Biochemist: The target is flavin reductase from Micromonospora: MISHQLGQPPDGPTPDRPRPYPLHATPHTPLRPMWCCRACGRPWPCPMARLLLKTEYEDNQIGLAIYLCGLFYEATRDLYRLNPDDAPAPADMFARFVAWGPHRRPIIRG

The starting nanobody, numbered sequentially along its chain, is: QVQLQESGGGLVQPGGSLRLSCAASGFTIKSVMMSWVRQAPGEGREWVSSINPRDGTTYYADSVKGRFTIARDNVKNTLYLLMDSLKSDDTAVYYCAKHGKIYPNVYAISYWGQGTQVTVSS

Here is the predicted structure of the unmutated complex.
Amino acid sequence: MISHQLGQPPDGPTPDRPRPYPLHATPHTPLRPMWCCRACGRPWPCPMARLLLKTEYEDNQIGLAIYLCGLFYEATRDLYRLNPDDAPAPADMFARFVAWGPHRRPIIRG
Amino acid sequence: QVQLQESGGGLVQPGGSLRLSCAASGFTIKSVMMSWVRQAPGEGREWVSSINPRDGTTYYADSVKGRFTIARDNVKNTLYLLMDSLKSDDTAVYYCAKHGKIYPNVYAISYWGQGTQVTVSS
């Protein structure tokens, strides 16, 4: 059971407010500044990170979009500093960090 | 066959120094981004330092800047981490990591070393 702080509404994860996770597991969070997954080493967001984020934000698509756009900005800056000659293209970064996450509810036919 | 072998860890007093080594085989360390990553007990992995393959530019986590130095010897195909002014917070298993570059600016860790323990205790 995940505990929330009293007196503040719970927010989704942010770069400076990591989500709670079990002490026995390596979380699927970014290893900055390379933006590899801490758990599996794949490019972050890895498939598990995407699944976990979509599950956590199922009822808050605007919150997910805001969170992922923040990560998009931070990752772009980190990757540029690591290798300025290979500056990330904004469209590729948007596809990697943002486009997979927020979505409209499915249309249900009777 | 890619192999990474770390060595040089040990027990040291606060303020002490250590040099970690990572002998690489199966690839040329100059050709890829190489990093040191550490993991304290019960914690996630934390990036420490990296060296850019093209120009050798070095990068450091804020927590180690001015105290740690990453270097490579391309003849011996070996990566080093020189650690000075060690603190108890530096206690961790230190891993040498080889990055694979899938696309421009897309990195993955393709191999880890076995790790070497650094313990800083009074």

Structural biologist: All the structures and effects on binding here are computed predictions, not laboratory measurements.

Biochemist: What does Tyr107Val do in the nanobody's CDR3?

Structural biologist: It is predicted to impair binding. Tyr107 rests against target Leu79, and with valine no reliable complex emerges. The shorter side chain probably cannot reach that hydrophobic surface. The starting design remains the running best.

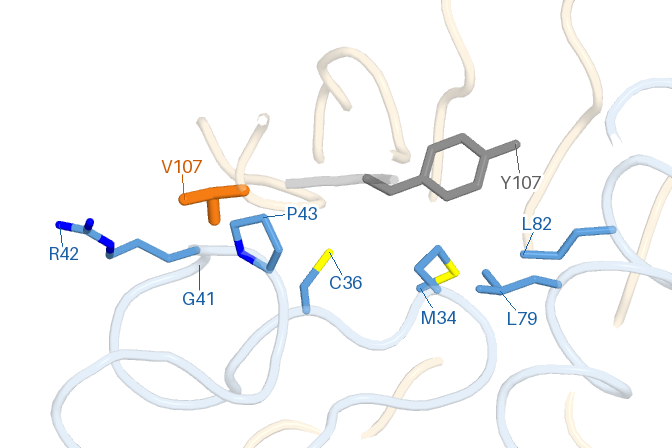
Tyr107Val is overlaid on the earlier pose, with the old side chain gray, the new one orange and target residues, including Met34, Leu79 and Leu82, blue. Only one of the repeated predictions is pictured each time, with dashes for its possible hydrogen bonds; some don't hold up in repeat predictions, and the text doesn't count them.

Biochemist: What about Ser35Phe/His99Val, in CDR1 and CDR3?

Structural biologist: This pair is also predicted to impair binding. Ser35 grazes target Met34 and His99 sits against it, but the variant's placement is uncertain. Phenylalanine might crowd the methionine, or valine might fall short of it.

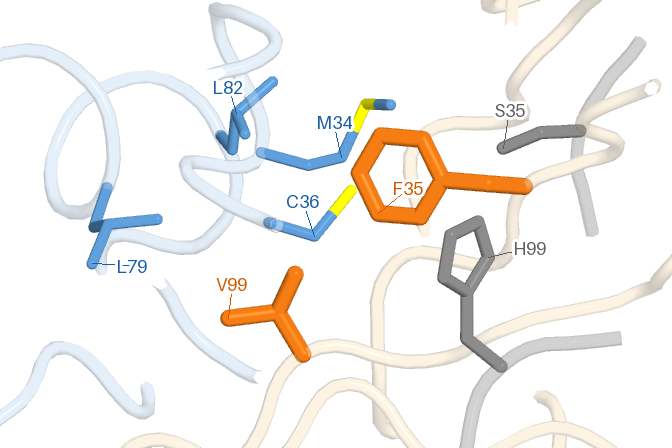
Ser35Phe/His99Val appears with target Met34, Cys36, Leu79 and Leu82.

Biochemist: And Val106Gln, in CDR3?

Structural biologist: The prediction is impaired binding, with no dependable pose. Val106 lies against target Pro43, whose nonpolar ring probably suits a compact hydrophobic neighbour better than a flexible amide.

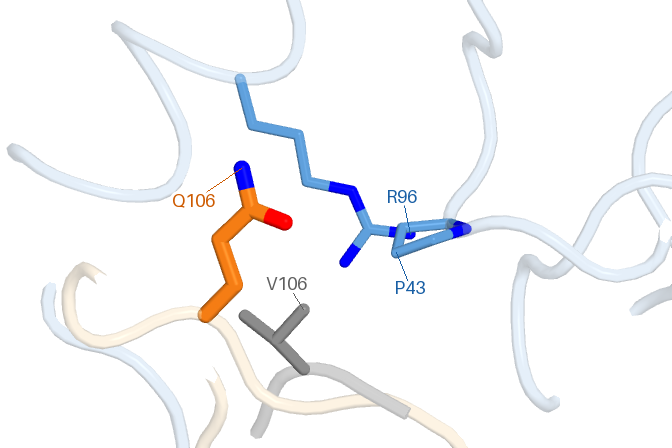
Val106Gln is shown with target Pro43 and Arg96.

Biochemist: How does Tyr107Ile fare?

Structural biologist: It is predicted to impair binding, and again the complex is uncertain. Isoleucine, like valine, is hydrophobic, so the contact with target Leu79 seems to need something more, perhaps tyrosine's length or flat ring.

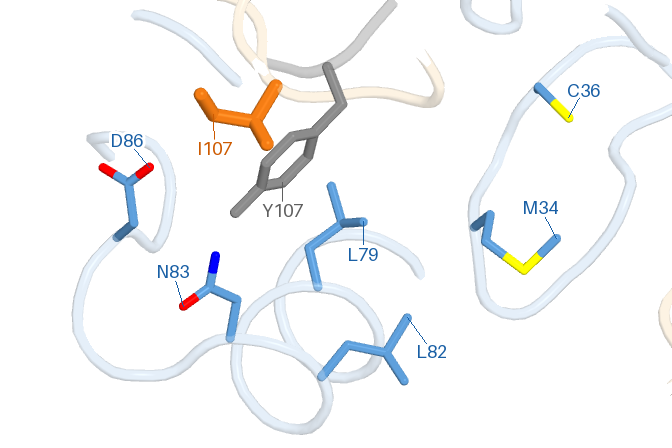
Tyr107Ile appears with target residues including Met34, Leu79, Leu82 and Asp86.

Biochemist: What happens with Ala108Arg, next door?

Structural biologist: That swap is predicted to improve binding, giving a new running best. Ala108 sits against target Arg42 and Pro43, whereas arginine only brushes target Cys36, Gly41 and Pro43. The nanobody shifts, however: its Met33 meets target Met34, and its Asn105 backbone hydrogen-bonds to target Arg96. In exchange, its Arg45 loses a backbone hydrogen bond to target Arg38, and its Tyr59 eases off target Leu82. The benefit may come from this repositioning.

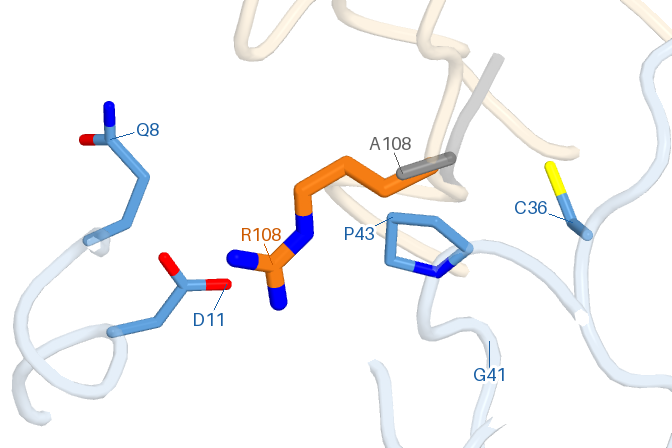
Ala108Arg is shown near target Cys36, Gly41 and Pro43, with the old binder overlaid on the new pose.

Biochemist: With Arg108 in place, what does Tyr103Ser/Asn105Phe/Tyr107Val do to CDR3?

Structural biologist: It is predicted to impair binding severely, leaving no credible pose. In the running best, Tyr103 has no steady partner, but Asn105 hydrogen-bonds to the backbone of target Asp86 and Ala87, and Tyr107 nestles against target Met34, Leu79 and Leu82. Losing both the amide and that ring could explain the damage.

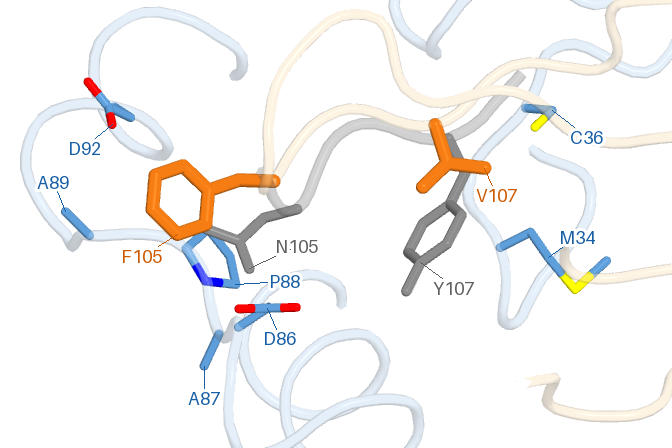
Asn105Phe and Tyr107Val appear with target residues including Met34, Asp86, Ala87 and Pro88.

Biochemist: And Asn105Leu alone?

Structural biologist: Binding is predicted to be impaired, and the nanobody cannot be placed reliably. Leucine is close to asparagine in size, but its side chain cannot hydrogen-bond. Nonpolar bulk probably fits poorly against the backbone of target Asp86 and Ala87.

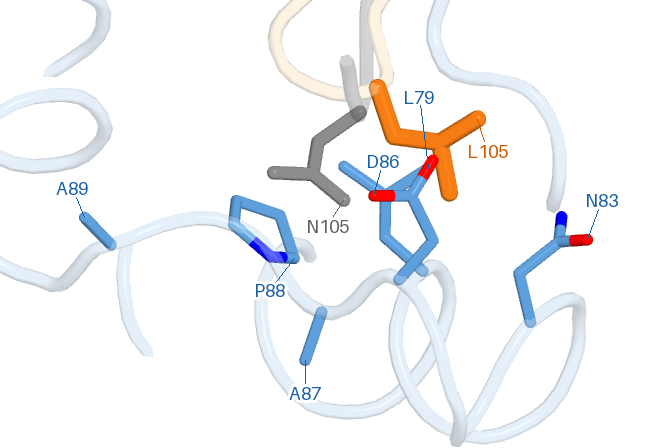
Asn105Leu is shown with target residues including Asp86, Ala87 and Pro88.

Biochemist: What about reversing a CDR1 charge with Lys30Glu?

Structural biologist: It is predicted to impair binding, although neither residue steadily touches the target. The pose shifts, undoing the contact changes at nanobody Met33, Arg45, Tyr59 and Asn105 that accompany Ala108Arg. Local contacts do not explain why.

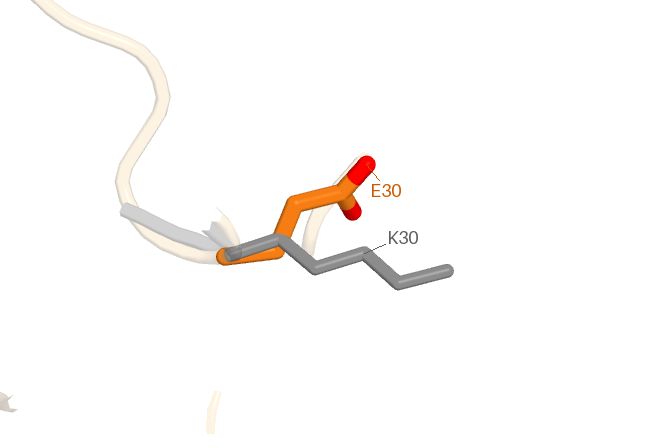
Lys30Glu is shown with the old binder overlaid on the new pose and no target residue close enough to draw.

Biochemist: How does Lys30Gly/Asn105Gly/Arg108Ala compare?

Structural biologist: Predicted binding is essentially unchanged, so the running best stands. Position 30 still has no partner, and alanine at 108 grazes the same residues as arginine. Gly105 gives up contacts with target Ala87 and Pro88, but its backbone hydrogen-bonds to target Asp86 and Arg96. This suggests that position 105 can work without a side chain.

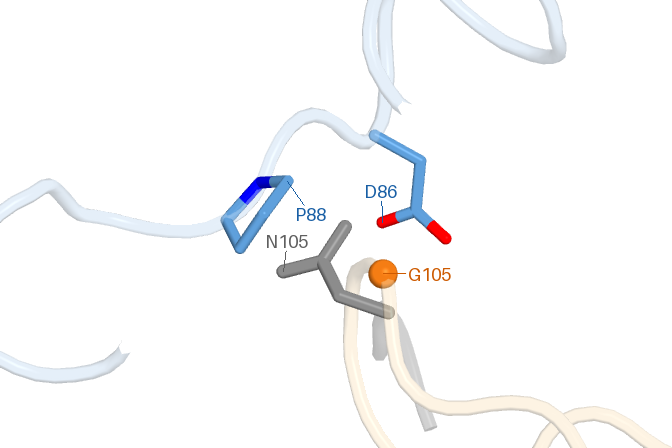
Asn105Gly appears near target Asp86 and Pro88, with the old binder overlaid on the new pose.

Biochemist: What comes of Arg54Asn/Lys101Glu/Tyr103His, across CDR2 and CDR3?

Structural biologist: The combination is predicted to impair binding sharply, with no trustworthy complex. Nanobody Arg54 and Lys101 form salt bridges with target Asp85 and Asp86, respectively. Removing one positive charge and reversing the other plausibly turns attraction to this acidic loop into repulsion, though no swap is isolated.

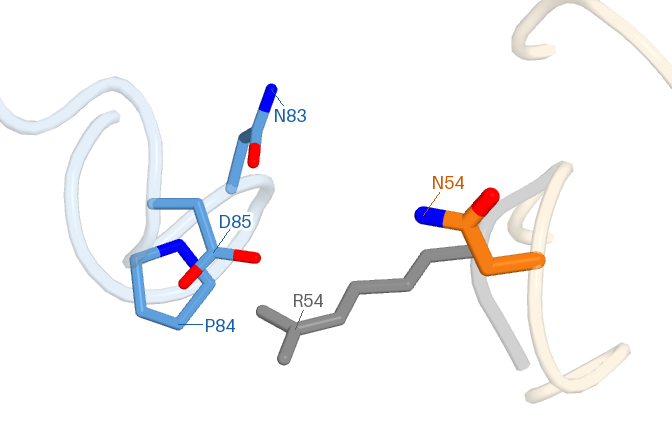
Arg54Asn is overlaid on the earlier pose beside target Asn83, Pro84 and Asp85.

Biochemist: And Asp55Gly/Arg108Ala/Ser110Gly, in the same loops?

Structural biologist: Greatly impaired binding is predicted, and the placement is uncertain. Contacts offer little explanation, since Asp55 and Ser110 have no steady partners and Arg108 touches the target only lightly. The glycines might loosen the loops.

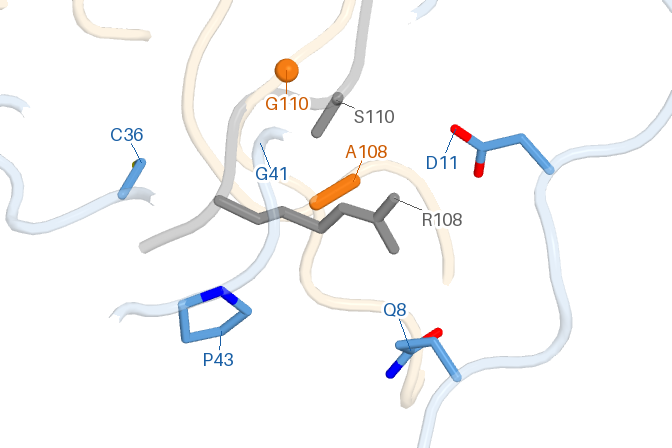
Arg108Ala and Ser110Gly are overlaid on the earlier pose near target Cys36, Gly41 and Pro43.

Biochemist: What does Tyr59Asp/Asn105Tyr/Ile109Ser do?

Structural biologist: It is predicted to impair binding heavily, again without a reliable pose. Tyr59, in CDR2, skims target Arg81 and Leu82. Ile109, in CDR3, covers target Cys36 and Gly41 and pairs its backbone with that glycine. Small polar replacements probably sacrifice packing, while tyrosine at 105 may crowd the target's Asp86 loop.

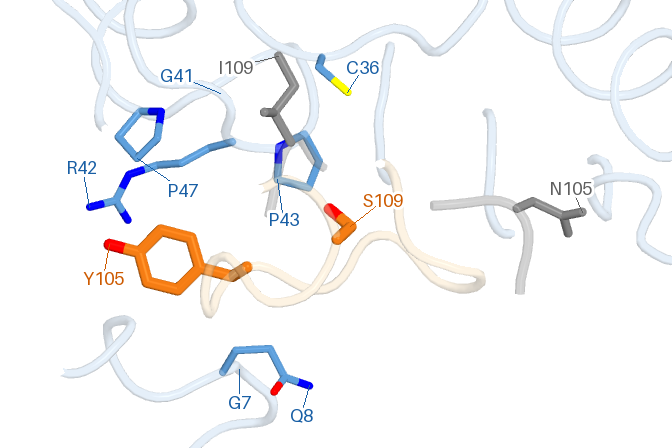
Asn105Tyr and Ile109Ser are overlaid on the earlier pose with target residues including Cys36, Gly41 and Pro43.

Biochemist: How about His99Phe/Tyr103Ser?

Structural biologist: These swaps are predicted to impair binding greatly, and no convincing complex forms. Phenylalanine may fit against target Met34 less well than the smaller histidine. Tyr103 has no steady target contact, but its replacement could affect the loop's shape.

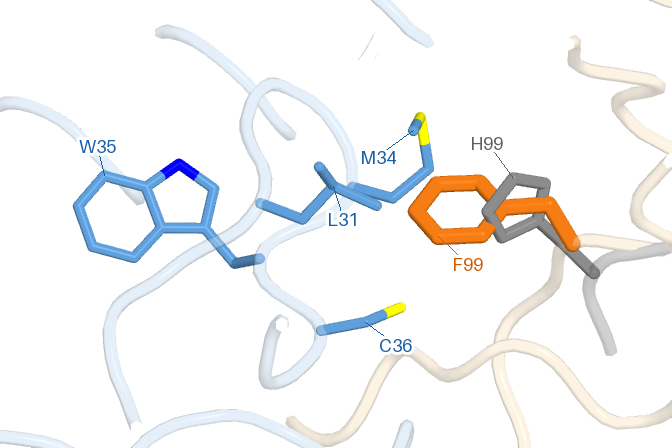
His99Phe is overlaid on the earlier pose beside target Leu31, Met34, Trp35 and Cys36.

Biochemist: And Tyr103Gly/Asn105Gly?

Structural biologist: This variant is predicted to improve binding and becomes the running best, retaining Arg108. Gly103 now grazes target Asp86. Gly105 loses asparagine's contacts with target Ala87 and Pro88 but hydrogen-bonds through its backbone to target Asp86 and Arg96. The pose shifts, bringing nanobody Tyr59 back against target Leu82. Glycine allows unusual backbone angles, which may help CDR3 settle.

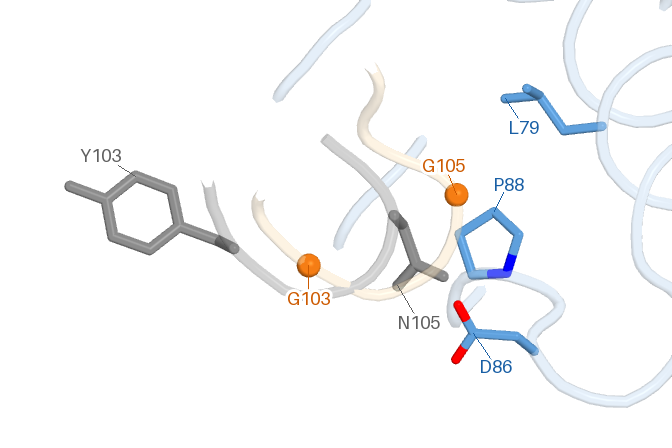
Tyr103Gly/Asn105Gly appears near target Leu79, Asp86 and Pro88, with the old binder overlaid on the new pose.

Biochemist: From there, what does Ser35Gly/Arg54Tyr do?

Structural biologist: It is predicted to impair binding. Position 35 loses its light touch on target Met34. Position 54 trades contact with target Pro84 for packing and a hydrogen bond with target Asn83. That gain may not offset losing the serine or a positive charge near the acidic loop.

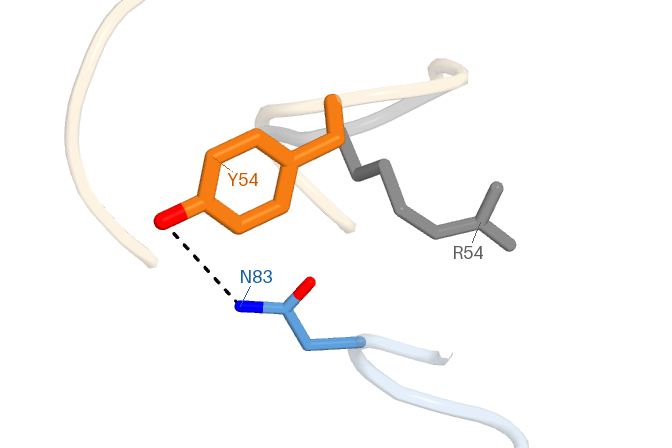
Arg54Tyr is shown beside target Asn83, with the old binder overlaid on the new pose.

Biochemist: What about Ser35Asn/Ile109Leu?

Structural biologist: Impaired binding is the prediction here too. Asn35 grazes target Met34 as serine does. Leu109 keeps the packing and backbone hydrogen bond with target Gly41 but loses target Cys36. Isoleucine's branching may therefore matter, although Asn35 could also contribute.

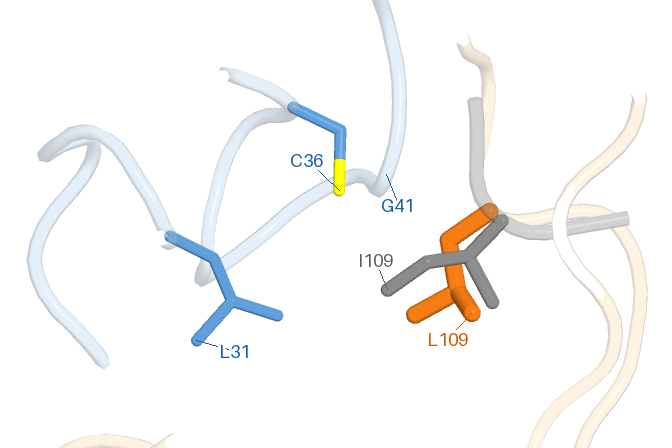
Ile109Leu appears with target Leu31, Cys36 and Gly41.

Biochemist: How does Lys30Arg/Tyr59Val/His99Leu fare?

Structural biologist: It is predicted to improve binding greatly and takes over as the running best. The swapped positions keep their roles: Arg30 has no steady partner, Val59 rests on target Leu82, and Leu99 on target Met34. As the pose shifts, nanobody Asn52 gains packing and a hydrogen bond with target Asn83, while nanobody Asp55 approaches the like-charged target Asp85. Aliphatic side chains may match the hydrophobic partners better, but no single swap can take the credit.

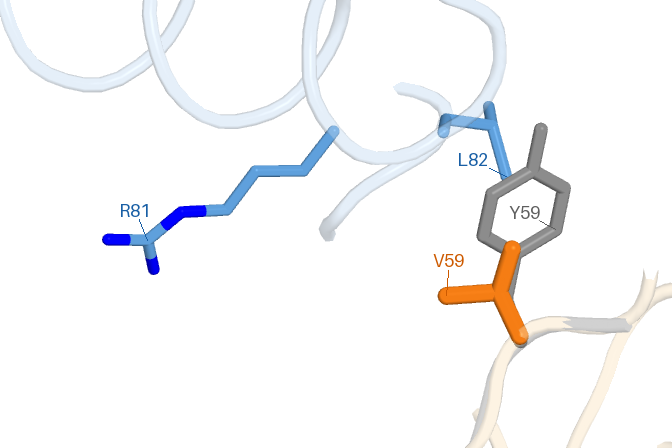
Tyr59Val appears near target Arg81 and Leu82, with the old binder overlaid on the new pose.

Biochemist: And Ser35Asp/Leu99Phe/Tyr107Arg?

Structural biologist: Together they are predicted to impair binding severely. Asp35 still grazes target Met34, and Phe99 reaches target Cys36 as well as Met34. Arg107 replaces tyrosine's hydrogen bond to target Asp86 with a salt bridge but abandons target Met34, Leu79 and Leu82. In the shifted pose, nanobody Pro104 meets target Pro88, but nanobody Asn52 loses its bond to target Leu82 and its packing against Asn83, and nanobody Lys101 no longer packs against target Asp86. The new contacts apparently cannot repay those losses.

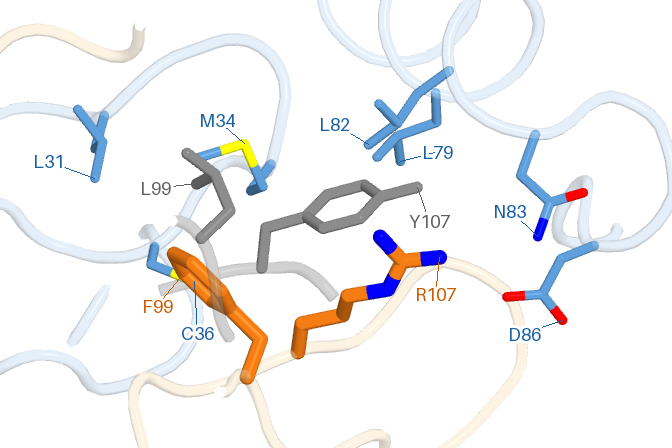
Tyr107Arg and Leu99Phe appear with target residues including Met34, Cys36, Leu79, Leu82 and Asp86.

Biochemist: Which design comes out best overall?

Structural biologist: The one carrying Lys30Arg/Tyr59Val/His99Leu/Tyr103Gly/Asn105Gly/Ala108Arg. Its interface is modelled with confidence, and it is predicted to bind far better than the start.

Its sequence is: QVQLQESGGGLVQPGGSLRLSCAASGFTIRSVMMSWVRQAPGEGREWVSSINPRDGTTVYADSVKGRFTIARDNVKNTLYLLMDSLKSDDTAVYYCAKLGKIGPGVYRISYWGQGTQVTVSS

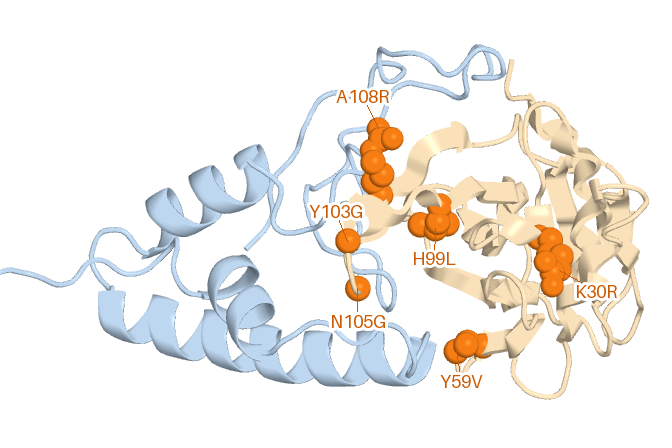
The whole final complex shows the target in pale blue and the binder in pale orange, with side chains that differ from the start as orange spheres.

Biochemist: So what does this target want from a binder?

Structural biologist: The predictions favor well-fitted hydrophobic cover for target Met34, Leu79 and Leu82, supplied by nanobody Tyr107 with Leu99, Val59 and Met33. They also favor compact, nonpolar Val106 against target Pro43 and, less certainly, Ile109 against target Cys36 and Gly41. Framework Val37, Arg45 and Trp47 make contacts too, though no swap probes them.

Along the target's acidic loop, the favored design offers Asn52 for hydrogen bonding, positive Lys101 for target Asp86, and glycines at 103 and 105, with Gly105 bonding through its backbone. Arg108 is favored over the starting alanine, perhaps indirectly.

The predictions argue against valine or isoleucine at nanobody position 107, glutamine at 106, leucine at 105 and glutamate at 30. On the evidence of combined swaps only, they also discourage arginine at 107, aromatic rings at 105, phenylalanine at 99, replacing Ser35, and removing the positive charges that face the acidic loop.